# Substitutions in a minibinder against Group-specific protein

The target is Group-specific protein.

Target sequence: MSSFMLRRMRYMELTLICVGEESKVNSLRDLVAFQHELVIFTANEEIADEVRDCGFDWTYSCSKEQDFTSICECIKKVILLGDELPIVSFFTEHIRFSFQAPITVVTRNKRYPARLYEIMGATFVVFTNCDNISFLFFE

Starting binder sequence: MSEFFKLFRSFLEKFVSSKKRGEDIDLELKVPADLVSEEDMKLVEELLSKYDPEIVKEFVSGFELYKR

Here is the predicted structure of the unmutated complex.
């Protein structure tokens, strides 16, 4: 393997963002500048199309079979945007099947304790009414 | 520096900046206790000492360490 290929792989530290609800697409608009470090995974093609319209070319949906084998080691963290418990549960289950990276659940839904999200697979739980999530991207 | 401390600092900075703009921000962070070391808590105390105690009190009320 050439030195060039190894250097490119070393710089592929990726964040997976899971979007289960159409209302969460607005949270991505302020992240377009980071799109080269982001992979977007959506609940359906309708949401995926909206995400692509925002400028995110590296977008997949659950309605299509995806092979993450080539990038799974490059995913260093997962951010899950969801307010509905069945959606959060669905994504955490699918993510834990494919990835070992820590999962941050970001939600407005305070009806459930953080422990419930942790049991489903979350590492960190953020309750917020803020649409701008750029503060989750640091060094 | 731990991932926890980096997240905590970023979270605090977001909270403080939002309060300065007069925004009604709701921002709560829940972290498993086993990811937070004694060194982390020392750094947290040093960081918080740099801010207005009333803002710190409000921020900390939204922060929770939980056992898993």
């Amino acid at each position: 393997m050439s030195s060039f290929m190894l250097r490119r792989m070393r710089y592929m530290e990726l964040t997976l963002i899971c979007v289960g609800e159409e209302s969460k697409v607005n949270s991505l608009r302020d992240l377009v500048a980071f799109q080269h470090e982001l992979v977007i995974f959506t609940a359906n093609e309708e949401i995926a199309d909206e995400v692509r319209d925002c400028g995110f070319d590296w977008t997949y949906s659950c309605s299509k079979e995806q092979d993450f084998t080539s990038i799974c080691e490059c995913i260093k963290k997962v951010i899950l945007l969801g307010d509905e418990l069945p959606i959060v549960s669905f994504f955490t289950e699918h993510i834990r099947f494919s990835f070992q990276a820590p999962i941050t659940v970001v939600t407005r839904n305070k009806r459930y304790p953080a422990r419930l999200y942790e049991i489903m697979g979350a590492t960190f739980v953020v309750f917020t009414n803020c649409d701008n999530i750029s503060f989750l991207f640091f060094e | 520096m731990s991932e926890f401390f980096k997240l905590f600092r970023s979270f605090l900075e977001k909270f403080v900046s939002s309060k300065k703009r007069g925004e009604d921000i709701d921002l709560e962070l829940k972290v498993p206790a086993d990811l937070v070391s004694e060194e982390d808590m020392k750094l947290v105390e040093e960081l918080l000492s740099k801010y207005d105690p009333e803002i710190v009190k409000e921020f900390v009320s939204g922060f929770e360490l939980y056992k898993r």

All structures and binding outcomes described here are computational predictions, not measurements.

## Step 1

Three binder residues change: D to S at position 26, E to Y at 28 and Y to F at 66. D26 and E28 form salt bridges with target K110, while Y66 rests against target A114 and E118. The variant underperforms the starting design in silico and has no reliable bound arrangement, possibly because K110 loses both acidic partners. The starting design remains the incumbent, the best so far.

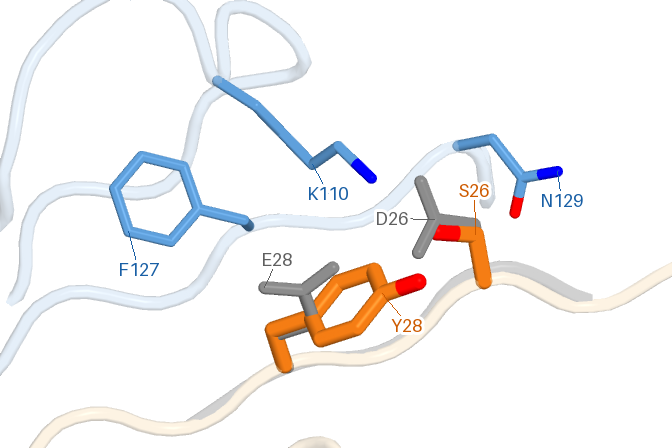
Binder D to S at 26 and E to Y at 28 (old side chains gray, new orange), with target K110, F127 and N129 (blue). Dashes in these pictures mark polar contacts in a single prediction; only those that persist from model to model count as bonds in the text.

## Step 2

The substitutions are D to F at loop position 26 and P to N at strand position 32. D26 pairs with target K110, and P32 grazes target T123. In silico, the variant outperforms the incumbent by a wide margin and replaces it.

F26 lies against target R108, K110, F127, T128 and N129, keeping backbone hydrogen bonds to the last two, while N32 hydrogen-bonds to target E118. The ring probably covers more surface than aspartate can, although either substitution could supply the gain.

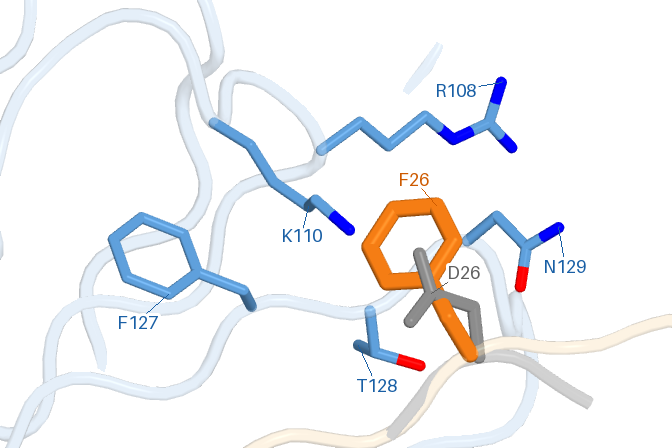
Binder D to F at 26, with target R108, K110 and F127 to N129.

## Step 3

This step changes K to E at position 14, a helix contact with target F135, and F to D at 26, beside target K110 and F127. It underperforms heavily in silico. E14 still touches target F135, and D26 regains the salt bridge to target K110. Charge pairing seems a poor exchange for aromatic packing, though the charge reversal at 14 may contribute.

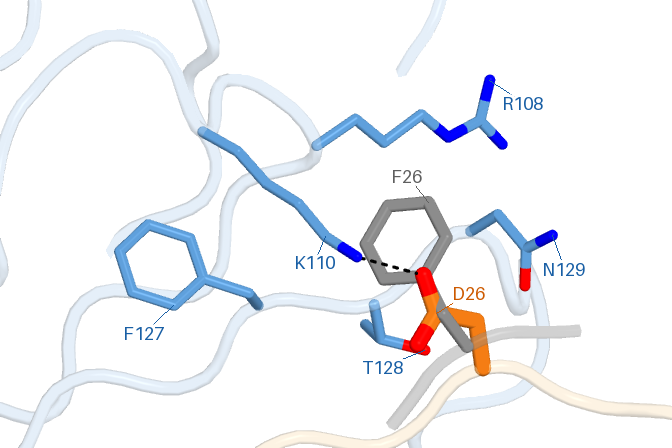
Binder F to D at 26, with target R108, K110 and F127.

## Step 4

Two binder neighbors of target K110 and F127 are altered: F to S at position 26 and E to Y at 28. The result greatly underperforms in silico and cannot be placed reliably. Removing both the ring at 26 and the acid at 28 plausibly leaves this patch poorly engaged.

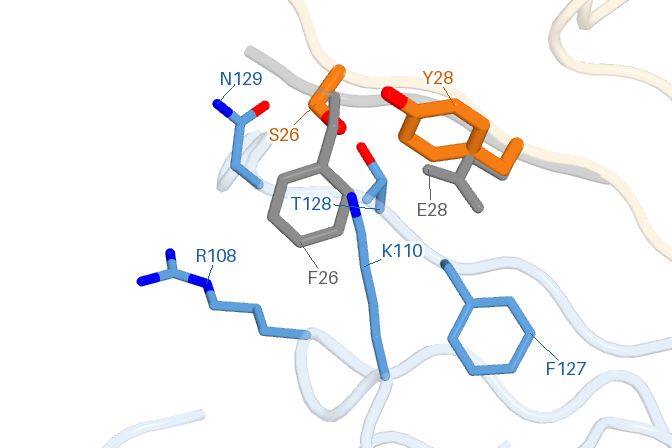
Binder F to S at 26 and E to Y at 28, with target K110 and F127.

## Step 5

The binder's first helix receives K to Y at position 6, S to K at 10 and K to A at 14. K6 and S10 brush target F138, and K14 contacts target F135. The variant outperforms the incumbent in silico, and all three substitutions are carried forward.

Y6 hydrogen-bonds to the backbone of target L136. K10 lies along target F135 and L136, bonds to the F138 backbone and forms a salt bridge with E139. A14 keeps the contact with target F135. Lysine's long hydrocarbon stem and charged tip appear suited to this hydrophobic segment with its acidic end, but its contribution is not isolated.

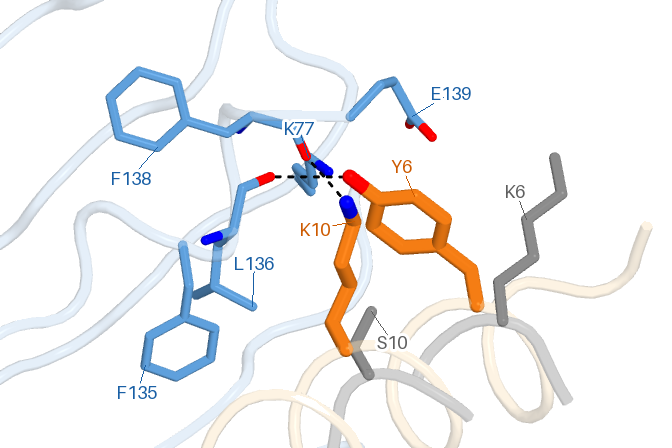
Binder S to K at 10 and K to Y at 6, with target F135, L136, F138 and E139.

## Step 6

K to L at position 10 accompanies F to D at 26 and E to Y at 28. K10 pairs with target E139, while F26 and E28 meet target K110 and F127. The design underperforms sharply in silico, with no dependable binding mode, perhaps because two separate patches are disturbed together.

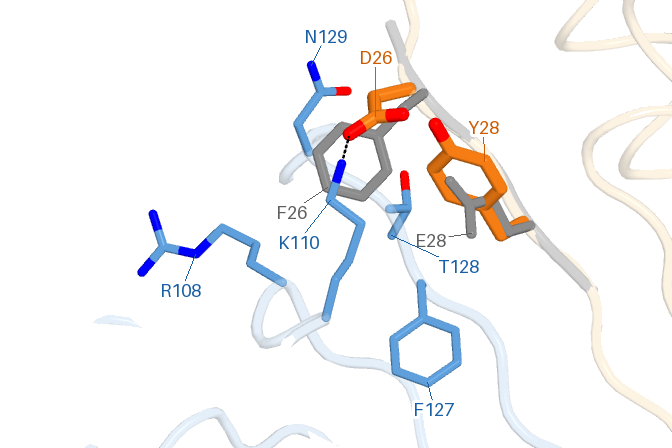
Binder F to D at 26 and E to Y at 28, with target K110 and F127.

## Step 7

The substitutions are R to N at helix position 9 and L to A at strand position 29. R9 forms a salt bridge with target E139, and L29 lightly touches target V125 and V126. In silico the pair underperforms badly, and its placement is uncertain. Asparagine lacks the charge, and alanine may give the binder's strand less support.

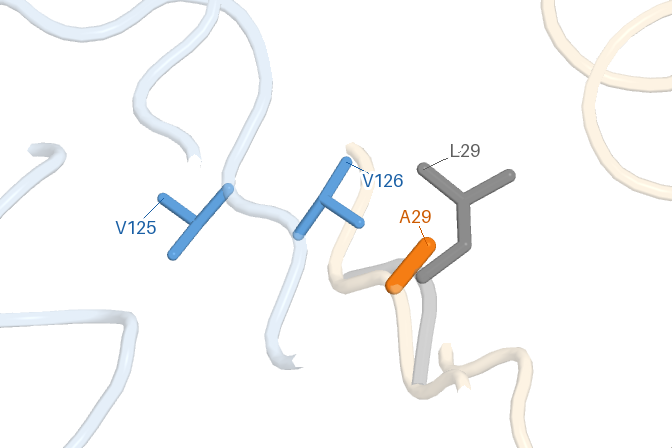
Binder L to A at 29, with target V125 and V126.

## Step 8

This step combines L to Y at position 7, F to S at 26 and K to S at 67. The original residues contact target F124, the patch around F127, and R115, respectively. It underperforms by a large margin in silico. Y7 additionally reaches target L136, but S26 loses target K110 and F127, and S67 lacks the backbone bond to target R115. The losses apparently outweigh the added helix contacts.

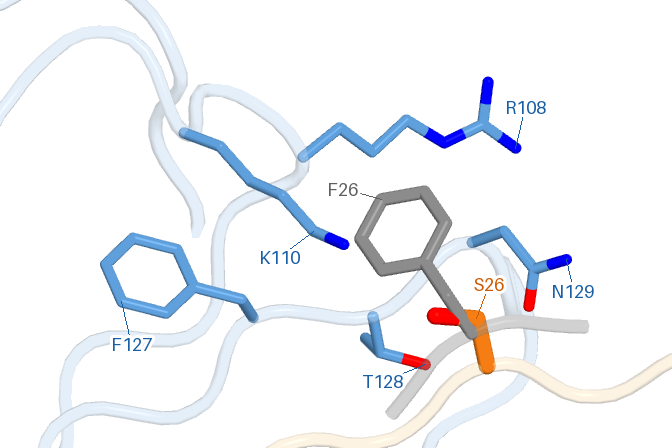
Binder F to S at 26, with target K110, F127 and N129.

## Step 9

The binder takes L to A at position 7, I to Y at 25 and R to P at 68. L7 touches target F124, I25 touches target C130, and R68 skims target R115 and E118. The variant strongly underperforms in silico. Reduced hydrophobic cover of target F124 is a possible cause, but there is no trustworthy complex to examine.

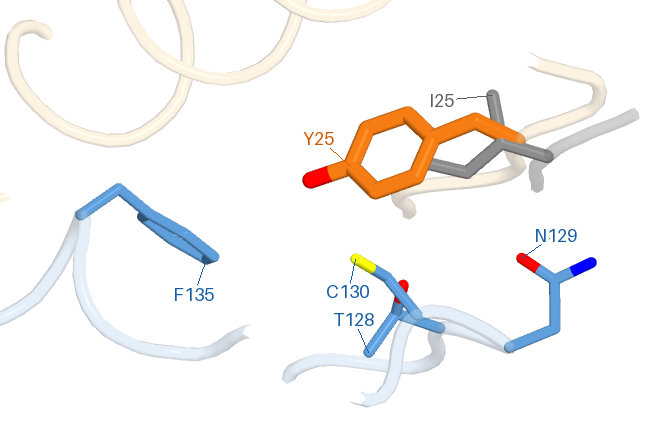
Binder I to Y at 25, with target N129, C130 and F135.

## Step 10

K to Y at position 10 and E to D at 28 replace the partners of target E139 and K110, respectively. In silico, this design underperforms substantially. D28 preserves the glutamate's contacts. Y10 still covers target F135 and L136 and bonds to the L136 backbone in place of binder Y6, but loses target F138 and E139. This suggests that lysine's charged tip matters, though the shorter acid may also cost something.

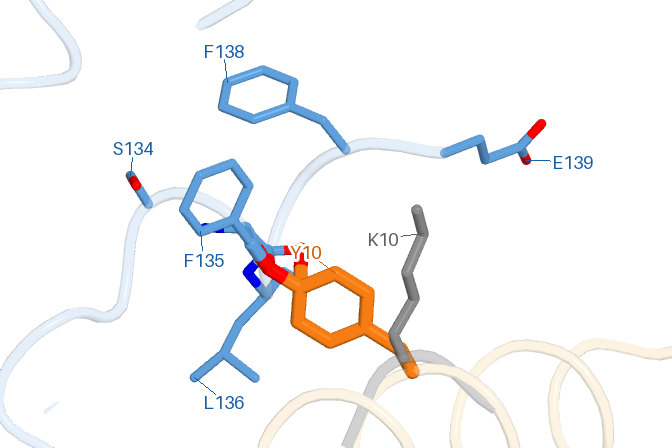
Binder K to Y at 10, with target F135, L136, F138 and E139.

## Step 11

The changes are K to F at position 10, which faces the target's C-terminal residues, and I to R at 25, which touches target C130. The variant underperforms severely in silico and finds no well-defined placement. Phenylalanine cannot reproduce lysine's polar bonds, which may be part of the reason.

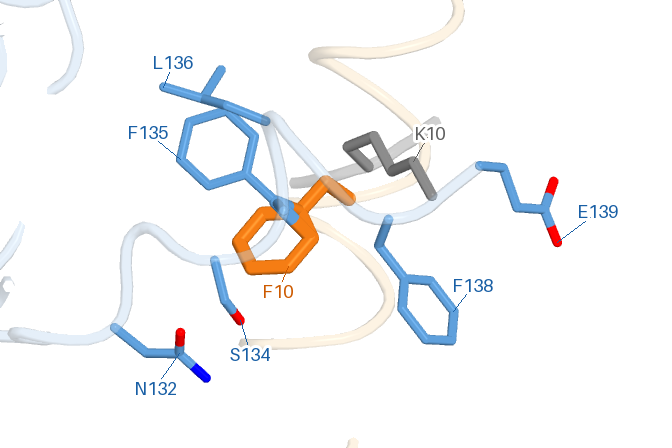
Binder K to F at 10, with target F135, L136, F138 and E139.

## Step 12

In the first helix, E to L at position 3 joins Y to H at 6. E3 rests on target F124, and Y6 bonds to the target L136 backbone. The pair underperforms greatly in silico. L3 adds target P102, but H6 makes no lasting contact, and some packing along the binder's strand disappears. Histidine may be too short to replace tyrosine.

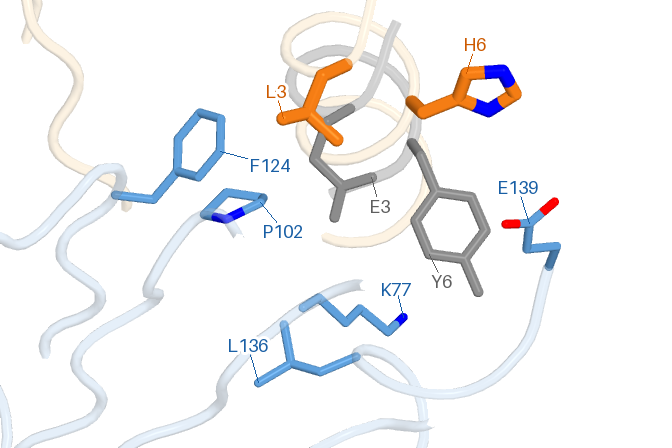
Binder E to L at 3 and Y to H at 6, with target P102, F124 and L136.

## Step 13

I to Y at position 25 and Y to H at 66 alter the residues touching target C130 and target A114 and E118, respectively. In silico the variant underperforms by far. Both new residues retain those contacts, and H66 adds a hydrogen bond to target E118, so local contacts do not explain the result. Distant losses at binder Y6 and K10 may contribute.

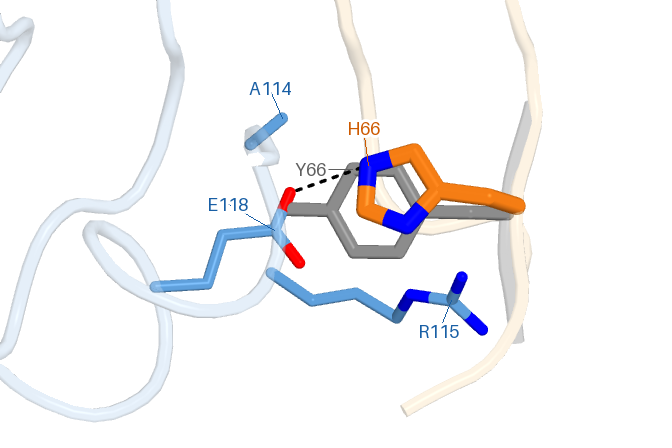
Binder Y to H at 66, with target A114, R115 and E118.

## Step 14

This step makes K to G at position 10, opposite target F135 and E139, and F to S at 26, opposite target K110 and F127. It underperforms heavily in silico, leaving the bound orientation unresolved. Both patches presumably lose packing, and glycine may also loosen the helix.

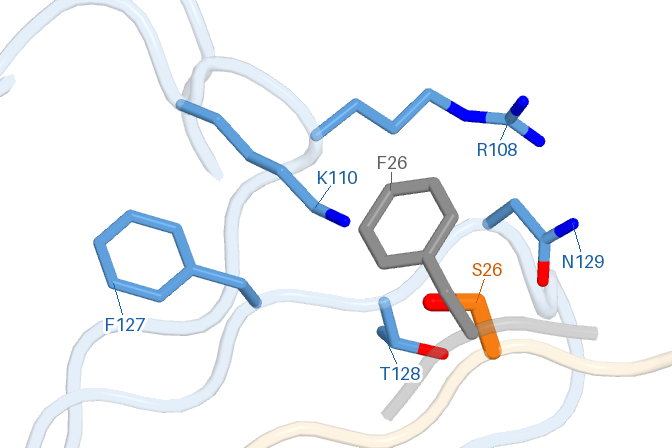
Binder F to S at 26, with target R108, K110 and F127.

## Step 15

S to K at helix position 18 is paired with F to D at 26. S18 has no persistent target contact, while F26 covers target K110 and F127 to N129. The design underperforms steeply in silico, without a credible complex. Loss of the ring is the likelier cause, as every variant that removes it fares poorly.

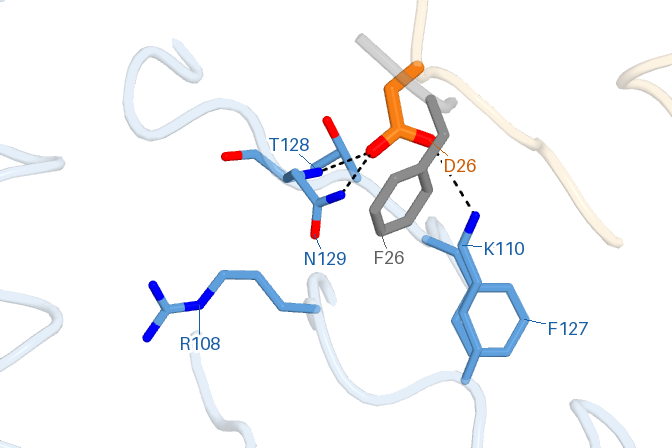
Binder F to D at 26, with target K110 and F127 to N129.

## Step 16

The first strand receives E to L at position 28 and V to K at 31. E28 pairs with target K110, and V31 sits against target F124. In silico, the variant underperforms by a wide margin, and its position on the target is unclear. Losing a salt bridge and placing a charge beside an aromatic surface could both be unfavorable.

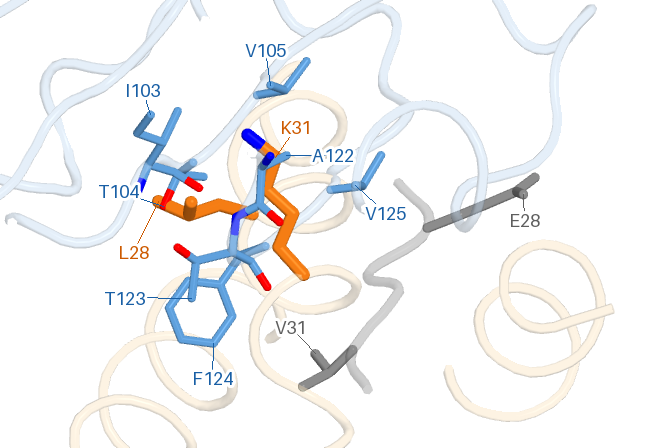
Binder E to L at 28 and V to K at 31, overlaid on the incumbent's pose, with target T123, F124 and V125.

## Step 17

The substitutions are F to V at helix position 11 and K to P at loop position 67. F11 contacts target V126, F135 and L136, and the K67 backbone bonds to target R115. The variant outperforms in silico and becomes the incumbent.

V11 only grazes the target, and P67 keeps the backbone bond. Binder Y6, F26 and L27 gain contacts with target E139, R108 and F135, respectively, while Y6 and K10 lose target L136. The smaller valine may let its neighbors settle differently, or proline may stiffen the binder's tail.

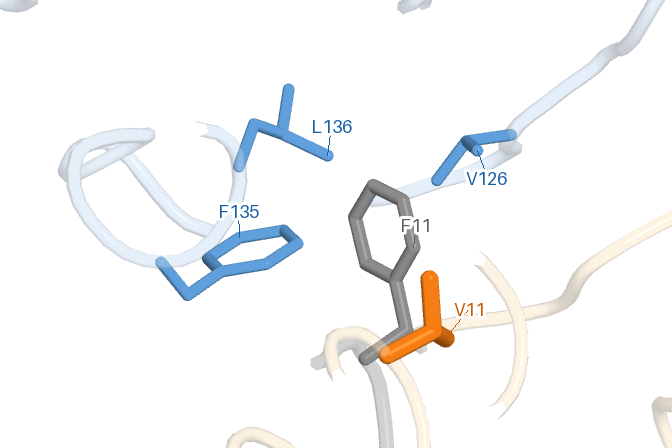
Binder F to V at 11, with target V126, F135 and L136.

## Step 18

E to L at position 28 comes with K to Y at 30. E28 pairs with target K110, and K30 lies across target A114 and F127. The combination strongly underperforms in silico. Both positions keep their backbone bonds, and Y30 mirrors lysine's packing, but the salt bridge and binder P67's bond to target R115 vanish. Backbone pairing alone appears insufficient.

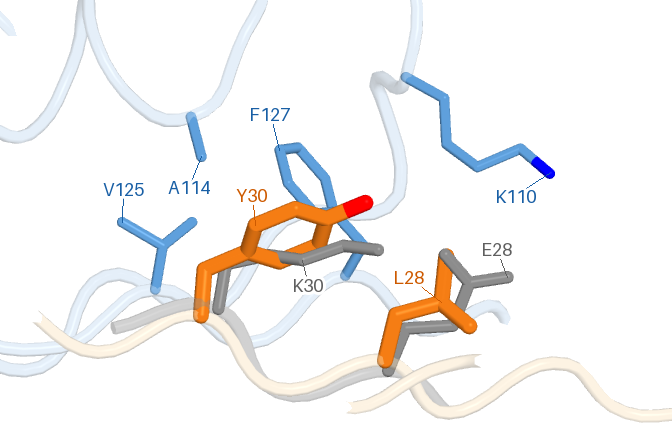
Binder K to Y at 30 and E to L at 28, with target K110, A114, V125 and F127.

## Step 19

Two loop residues change: D to S at position 24 and I to K at 25. D24 brushes target N129, and I25 touches target C130. The variant performs about level with the incumbent in silico and is not adopted. S24 remains peripheral, while K25 contacts target N129 and C130, suggesting that lysine's stem can stand in for isoleucine.

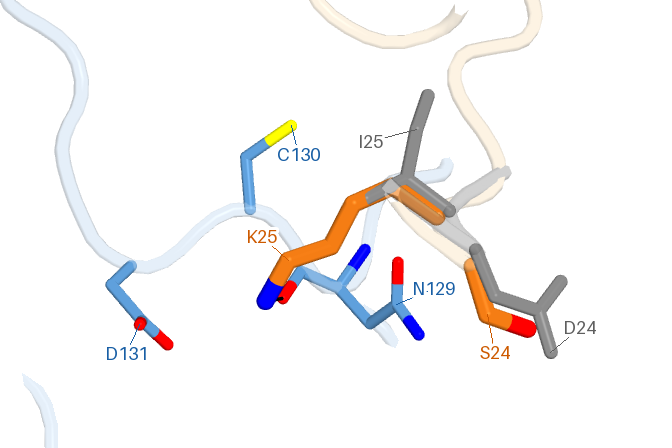
Binder I to K at 25 and D to S at 24, with target N129, C130 and D131.

## Final design and target preferences

The best design comes from step 17 and far outperforms the start in silico. It carries Y6, K10, V11, A14, F26, N32 and P67.

Final binder sequence: MSEFFYLFRKVLEAFVSSKKRGEDIFLELKVNADLVSEEDMKLVEELLSKYDPEIVKEFVSGFELYPR

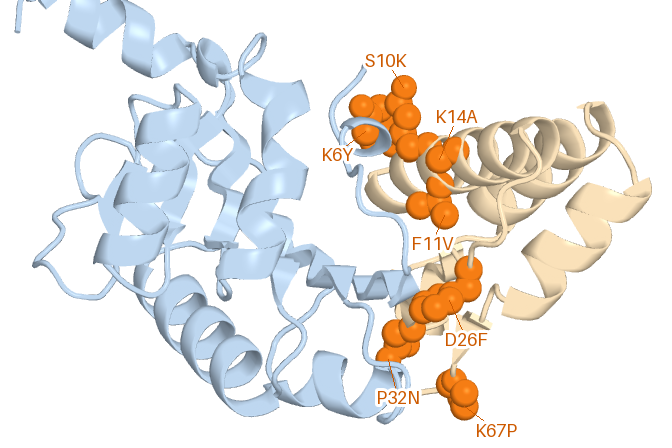
The final complex, with the target pale blue, the binder pale orange and side chains that differ from the start as orange spheres.

The predictions favor a binder strand whose positions 28 and 30 pair with the backbone of target F127 and V125. Around it, they favor phenylalanine at 26 over target R108, K110 and F127, glutamate at 28 opposite target K110, and a hydrogen-bonding residue at 32 near target E118. Binder F4, L7 and V31 provide hydrophobic cover for target F124, and binder Y66 covers target A114, R115 and E118.

On the first helix, tyrosine at 6 and lysine at 10 are favored for reaching the target's C-terminal backbone, and small residues are accommodated at 11 and 14. Loop positions 24 and 25 tolerate serine and lysine together.

The predictions disfavor small or acidic residues at 26, uncharged residues at 28 and replacement of lysine at 10 by glycine, leucine or an aromatic residue. Because every step changes several residues, each of these preferences is an inference from combined substitutions.